# Shaping a minibinder against dihydroneopterin aldolase

Our target is dihydroneopterin aldolase from Sphingomonadaceae.

Target sequence: MPLQLKAAADRRPAAAVEPRRIEMTQKIIVRDIRLAADIGVYAHEIGRLQALTVHVALQVLAQKSDRLADTIDYNVIVAHASALATQRIDLIETFAQRLALACLDHPPVLEVEVQVEKPGALANGMASAQVVMKAL

Starting minibinder: EDDDDRDDDDDFDEDEARELFRNSFNGTFNYYEREIRRARNREERRRLIRELERKLRGFMRYEEYAELAREFQRQVDRVKRRYGR

A model of the two together, with the target as the first chain:
């Protein structure tokens, strides 16, 4: 005899039995994407690839199952950054904006944060730009 | 001497530069090779191959990395032979 029985009767006390609702936000983070990029406006930078370090954080819809098809493949993020690296872009802010747009164009992505670091930009310190974009 | 001894380690050294250049190509190549493999029809596949070739030309602009760019060309040529029908 199957062990299925009284599943229908719910006997929780009145108002205190309202099921707890759980909201989940989920981030996928890809750090330390290192690229040689065609970027920068100073004369010594033109015609010479510059090192960039790129970090991406995506706020995404929670996947429905334990399947890769139900989430974003983080290798796609690396591919977008890599494809931008050989386009002539003057400012790291613009690089970050374009990468954020490319990532946001994927359906489970609700919000994108991109940080681009340019380690050779300063004699002392690290220059970086950060962009946050949200799907409306 | 005729050697450039300004290979300063606190800058963008040559071995690191070559690695980063290869990383940039590998990211681009892996993306397009995957999309070419997944293409639903011949027309889409040929479009993706042309885009990959266009991206490769971007890498060919940098004379100091010509050896790597020739290696990248060979990788793209293999994709074209495998999927270019």
């Amino acid at each position: 005899m199957p062990l299925q029985l009284k599943a229908a009767a719910d006997r929780r006390p009145a108002a205190a039995v309202e099921p707890r609702r759980i909201e989940m936000t989920q981030k996928i983070i890809v750090r330390d994407i290192r690229l040689a990029a065609d970027i920068g406006v100073y004369a010594h930078e033109i015609g010479r690839l510059q090192a960039l370090t790129v970090h991406v954080a995506l706020q995404v819809l929670a996947q429905k199952s334990d399947r890769l098809a139900d989430t974003i493949d983080y290798n796609v993020i690396v591919a977008h950054a890599s494809a931008l690296a050989t386009q002539r872009i003057d400012l790291i802010e613009t690089f970050a904006q374009r990468l954020a747009l490319a990532c946001l164009d994927h359906p489970p992505v609700l919000e994108v944060e991109v940080q681009v670091e340019k380690p050779g930009a300063l004699a002392n310190g690290m220059a970086s730009a950060q962009v946050v974009m949200k799907a409306l | 001497e005729d050697d450039d001894d300004r290979d300063d380690d606190d800058d963008f050294d040559e071995d690191e530069a070559r690695e980063l250049f290869r990383n940039s190509f590998n990211g681009t190549f892996n993306y397009y090779e995957r999309e070419i493999r997944r293409a639903r029809n011949r027309e889409e596949r040929r479009r993706l191959i042309r885009e990959l070739e266009r991206k490769l030309r971007g890498f060919m602009r940098y004379e100091e990395y010509a050896e790597l760019a020739r290696e990248f060309q060979r990788q793209v040529d293999r994709v074209k032979r495998r999927y270019g029908r």

Every structure and binding outcome here is a prediction, with no measurement behind it.

## Helix 1 and the target strand

We begin with F12L, L20I, R34V and E64D. The binder's loop residue F12 rests on target A51. In helix 1, L20 lies against target R34, L35, A36 and A51, and the binder's own R34 forms a salt bridge with target D73. Loop residue E64 has no stable partner.

Computed binding goes down, so the starting sequence remains the current lead. The variant cannot be placed reliably on the target. Losing the salt bridge may contribute, but we cannot separate the replacements.

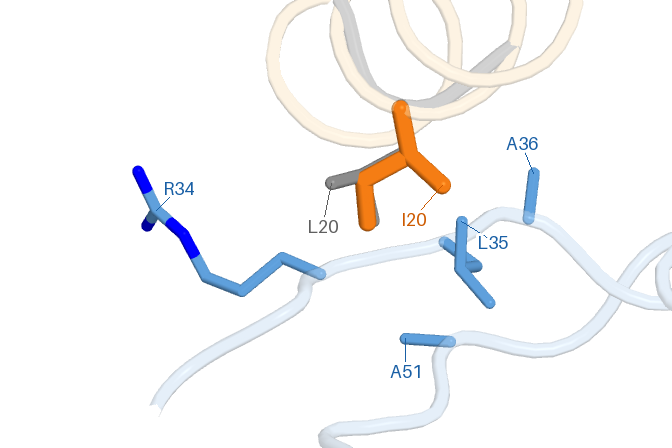
L20I overlaid on the earlier pose near target R34, L35, A36 and A51, with the old side chain gray, the new one orange and target residues blue. Dashes in these pictures mark polar contacts in a single prediction; the text counts only contacts that most of the models share.

Now take S24Q alone. This helix 1 serine makes a hydrogen bond to the backbone of target A36.

The design is a far better predicted binder and becomes the current lead. Glutamine keeps that bond and also settles against target L35 and S82. Its extra length probably lets one side chain connect a target strand with the neighboring helix.

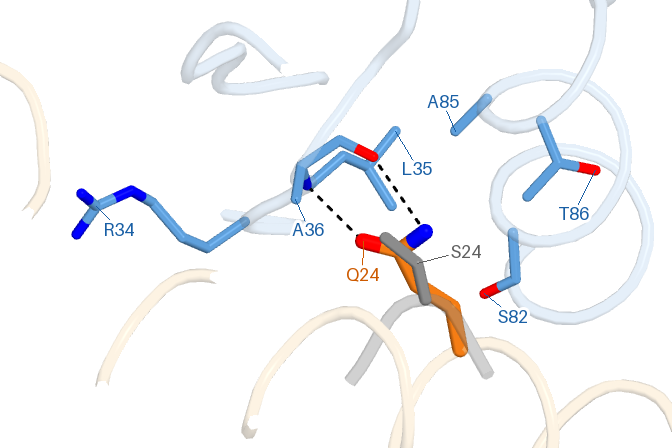
S24Q among target L35, A36, S82 and T86.

## The loops and the two contacting helices

With Q24 carried forward, we try E64T. The glutamate, in the loop after helix 2, only grazes target G47.

The replacement is predicted to be tolerated, with little change, and we keep the current lead. Threonine finds no lasting contact, which suggests that the brush with G47 matters little.

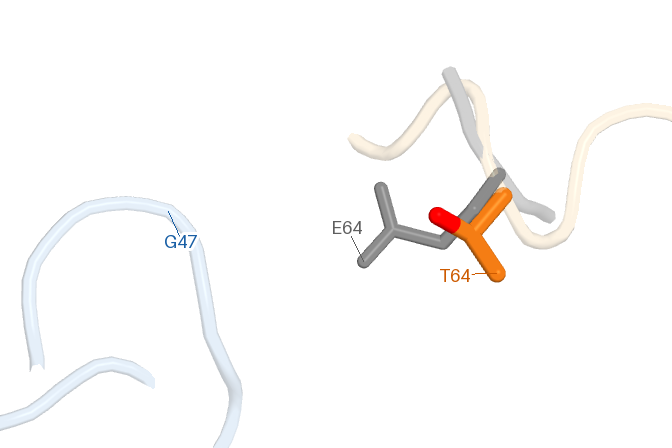
E64T beside target G47.

Next come F12I, F21Y, Q24F and F59W. In the current lead, F12 meets target A36, Q50 and A51, and F21 in helix 1 meets L49. Q24 holds the A36 backbone, while F59 in helix 2 covers target A83 and T86.

Computed binding drops sharply, no dependable pose emerges, and the design is set aside. A phenylalanine side chain cannot make glutamine's hydrogen bond, so Q24F is a plausible cause, though the others may share the blame.

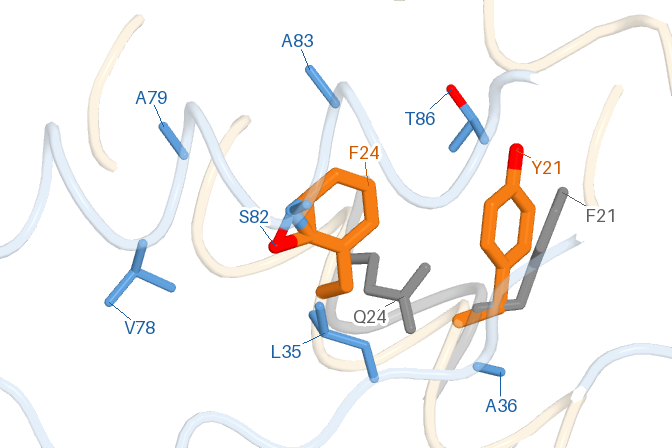
Q24F and F21Y with target L35, A36, S82 and A83.

Consider D11M, K55Q and K80R. Only K55, in helix 2, has a consistent partner, target A83. D11 sits in the opening loop and K80 in helix 3.

This is a poorer predicted binder, so the current lead stays. Q55 still lies against A83, and neither M11 nor R80 engages the target. The contacts do not explain the decline.

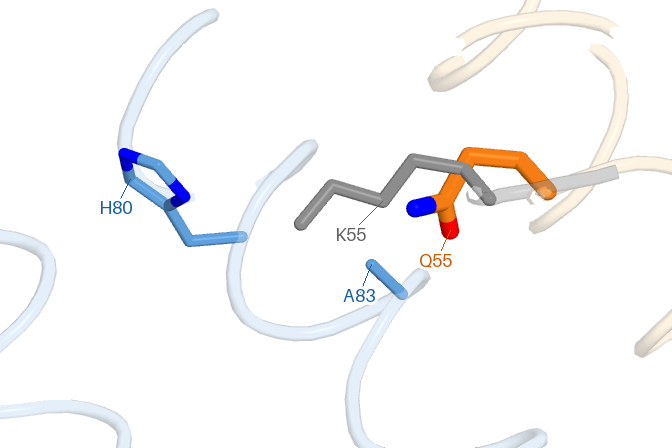
K55Q near target H80 and A83.

The next design combines A17M, L20I and K55Q. A17, in helix 1, hardly reaches target A36. L20 lies along target R34, L35 and A36, and K55 rests on A83.

Computed binding goes up, and all three replacements enter the current lead. M17 spreads across target A36, L49, Q50 and A51. I20 keeps leucine's partners, Q55 loosens from A83, and binder F21 gains A36. The likeliest explanation is that flexible, nonpolar methionine fills space that alanine leaves empty, although it is not tested alone.

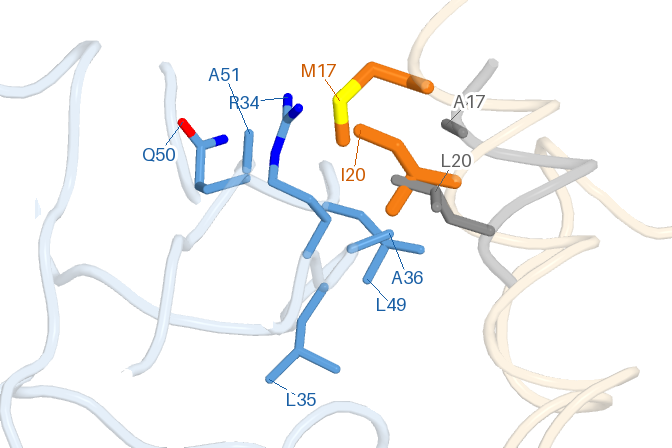
L20I and A17M against target R34, L35, A36, L49, Q50 and A51.

## Around target D38 and L49

We now make M17N, Y62W and Y65W. M17 covers the patch we just saw, and both loop tyrosines lean on target L49. Y62 also lies against target D38 and forms hydrogen bonds with it and with the T86 backbone.

The combination is predicted to be severely damaging and is dropped. N17 loses the patch. Both tryptophans retain L49, and W62 also meets D38, G47 and R48, but without the tyrosine's hydrogen bonds. Larger rings apparently cannot make up for those losses.

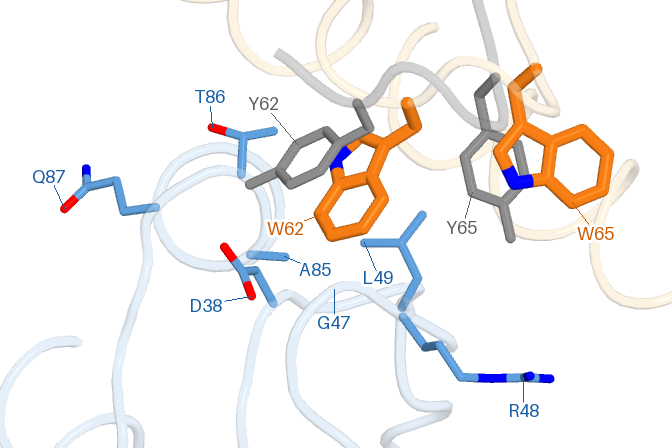
Y62W and Y65W around target D38, G47, R48, L49 and T86.

What about Y62D alone? It replaces that same tyrosine, which links target D38, L49 and T86.

Computed binding falls, and tyrosine stays. Aspartate keeps only the L49 contact. It is probably too short to make the same hydrogen bonds, and its negative charge may be unwelcome near D38.

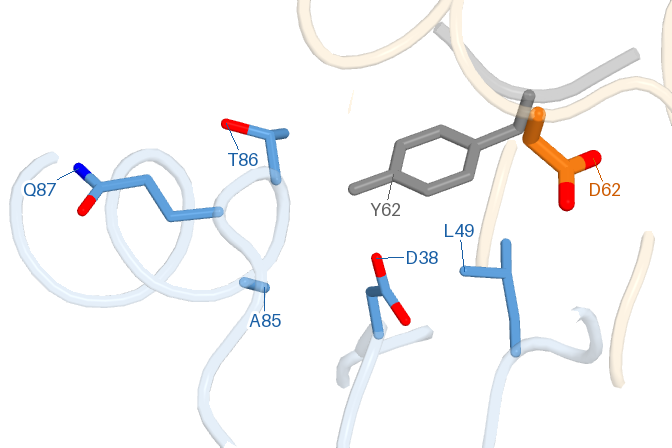
Y62D with target D38, L49 and T86.

## Along helix 1

Here we have I20M, Q24E and Q55M. I20 follows target R34 through A36, Q24 joins L35, S82 and the A36 backbone, and Q55 skims A83.

We get a much poorer predicted binder and keep the current lead. M20 loses A36, M55 has no stable partner, and the salt bridge from binder E16 to target R34 disappears. E24 preserves glutamine's contacts, hydrogen bond included, and rests on A36 too. Partly burying its charge could be costly, but that is an inference from a combined change.

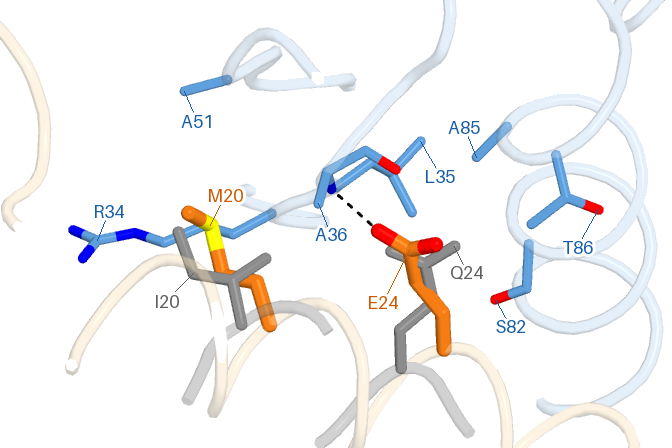
Q24E and I20M beside target R34, L35, A36 and S82.

I36M changes a binder residue farther along helix 1, one with no persistent target contact.

Computed binding is essentially unchanged, and the replacement is not kept. Methionine finds no partner either, as we might expect away from the interface.

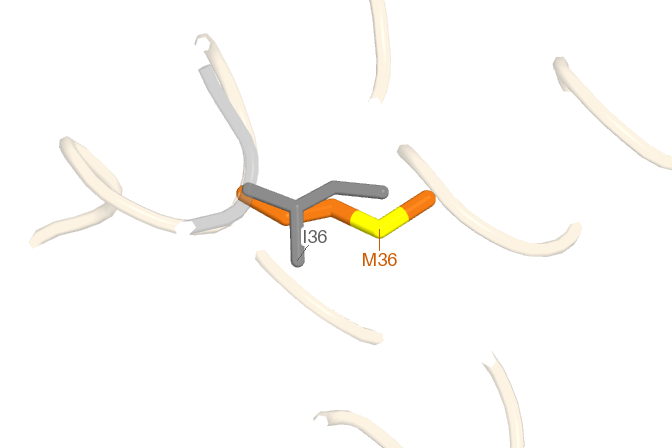
Binder replacement I36M, with no target residue close enough to show.

E16D shortens the helix 1 side chain that forms the salt bridge with target R34.

Predicted binding holds about level, and E16 stays in the current lead. Aspartate loses the bridge, so this pairing seems to contribute little, perhaps because water competes for both charges. Its loss is therefore unlikely to explain the drop in the design containing Q24E.

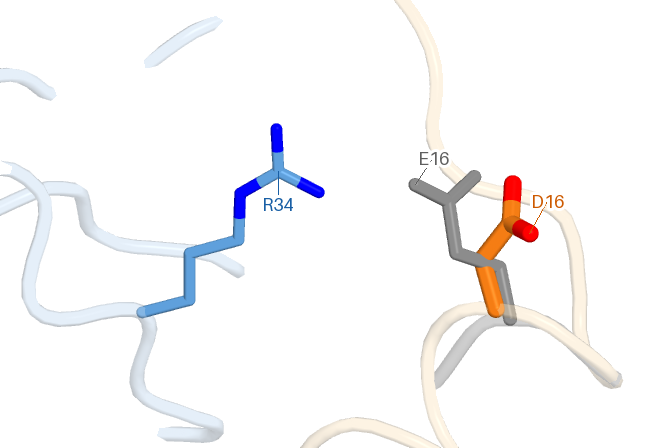
E16D next to target R34.

Now try I20W, F21M, Q24M and Y62I. I20 lies along the target strand, F21 touches target A36 and L49, and Q24 and Y62 supply hydrogen bonds to A36, D38 and T86.

Computed binding goes down steeply, and we discard the design. There is no trustworthy pose to inspect. Still, methionine and isoleucine side chains cannot reproduce those bonds, and tryptophan may crowd the strand.

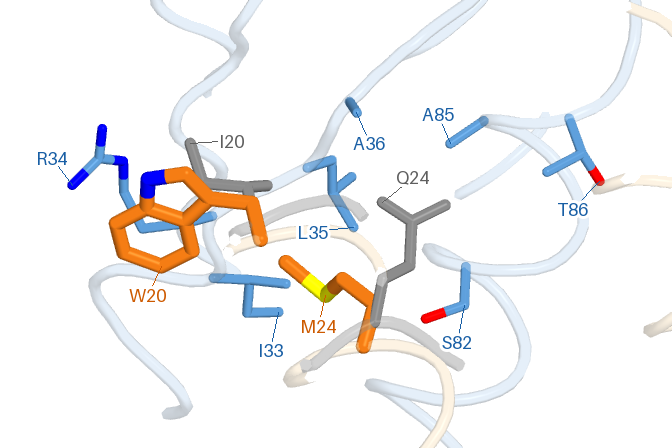
Q24M and I20W overlaid on the earlier pose near target R34, L35, A36 and S82.

F21L lets us look at one of those positions by itself, where the ring rests on target A36 and L49.

The replacement is predicted to be damaging, so F21 remains. Leucine touches the same residues and binder Q55 regains A83, but Y62 loses its hydrogen bond to the target T86 backbone. The ring may fill this space better and help position the nearby loop.

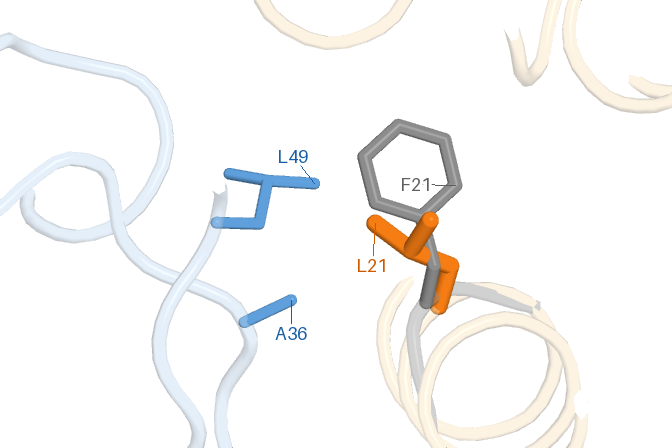
F21L against target A36 and L49.

## The target helix and neighboring strands

Our next design carries D9Y, D11M, T28I and G58N. Neither loop aspartate holds on to the target. T28 in helix 1 just reaches target S82, and G58 in helix 2 brushes T86.

It is a better predicted binder, and the current lead takes all four replacements. I28 nestles against target S82 and A83, and M11 reaches G120. Y9 has no regular partner, and N58 remains marginal. Target A36 gains contact with Q24 and loses it with F21. The new nonpolar contacts plausibly help, but none is isolated, and D11M also appears in an earlier, poorer design.

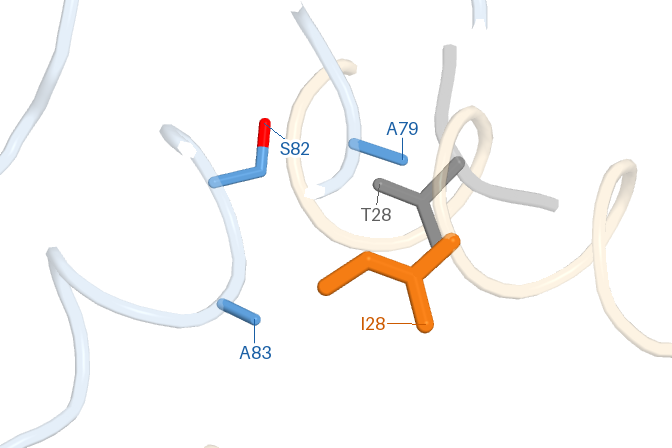
T28I facing target A79, S82 and A83.

From there we make I20F, F21L, N58V and E64K. I20 covers target R34, L35 and A36, and F21 meets L49. N58 lightly touches T86, as E64 does G47 and R48.

Computed binding falls a long way, leaving the current lead in place. The binder shifts, with F20 now on R34 and A51. L21 adds A36, V58 rests on T86 and Y31 gains A79. However, M17 loses Q50, Q24 no longer lies against A36, and R61 loses its bond to the T86 backbone. The bulky ring at 20 may force the shift, and F21L is already unfavorable alone.

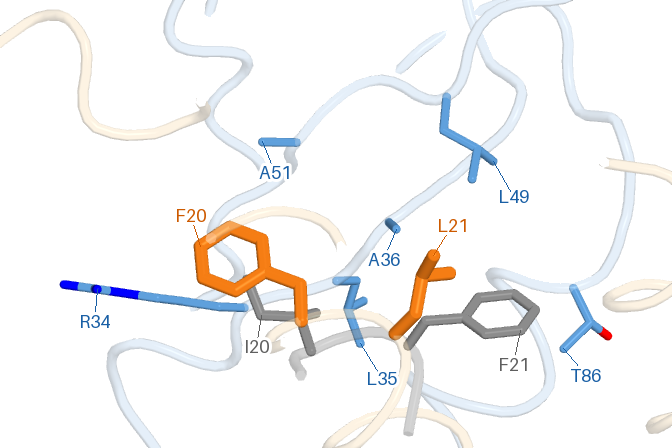
I20F and F21L with target R34, L35, A36, L49 and A51.

Take F12W, E16D, M17Q and F21V. F12 now has no stable partner, while E16 pairs with target R34. M17 spans target A36, L49, Q50 and A51, and F21 sits on L49.

This set is predicted to be highly damaging and is not adopted. W12 gains A36, Q50 and A51, and Y31 gains A79, but D16, Q17 and V21 make only glancing contacts, and Q24 eases off A36. New contacts from the loop apparently cannot replace the nonpolar contacts of helix 1.

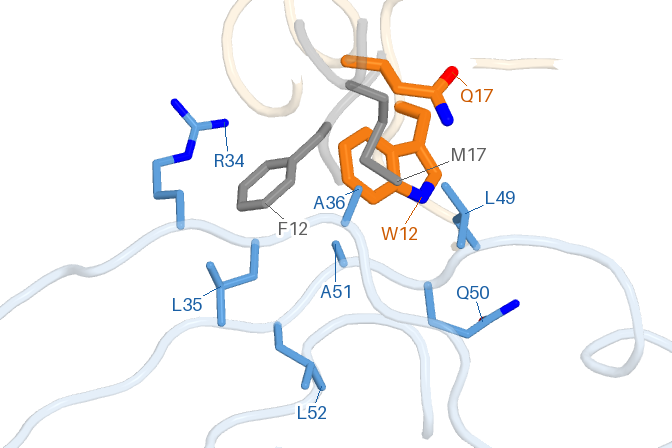
F12W and M17Q near target A36, L49, Q50 and A51.

## The whole interface

The best design overall carries D9Y, D11M, A17M, L20I, S24Q, T28I, K55Q and G58N. It is a far better predicted binder than the start, with a confidently modelled interface.

Final sequence: EDDDDRDDYDMFDEDEMREIFRNQFNGIFNYYEREIRRARNREERRRLIRELERQLRNFMRYEEYAELAREFQRQVDRVKRRYGR

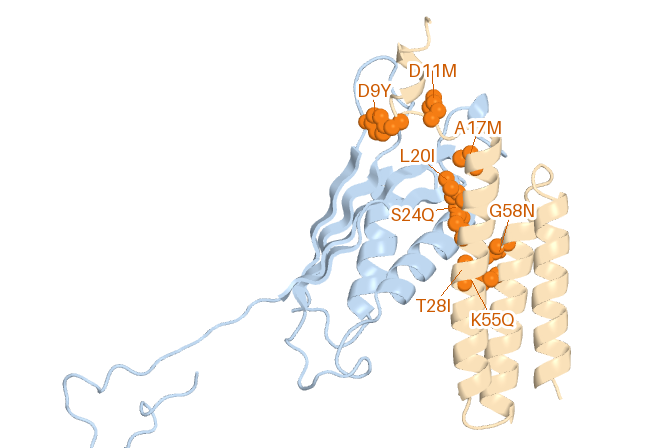
The final complex, with the target pale blue, the binder pale orange and side chains that differ from the start as orange spheres.

So what does this target want? The predictions favor a largely nonpolar helix face over target L35, A36, L49 and A51: methionine at binder position 17, a medium-sized branched residue at 20 and phenylalanine at 21. Isoleucine at 28 and methionine at 11 extend the coverage, though their support comes from a combined change. F59 and Y65 sit on target T86 and L49, but neither is tested alone.

The clearest preferences in hydrogen bonding are glutamine at 24, reaching the target A36 backbone, and tyrosine at 62, reaching D38 and the T86 backbone. Binder positions 16, 36 and 64 tolerate the single replacements tried. The predictions argue against shrinking F21 or giving up Y62's hydrogen bonds and, less directly, against polar residues at 17, bulky rings at 20, and acidic or purely nonpolar side chains at 24.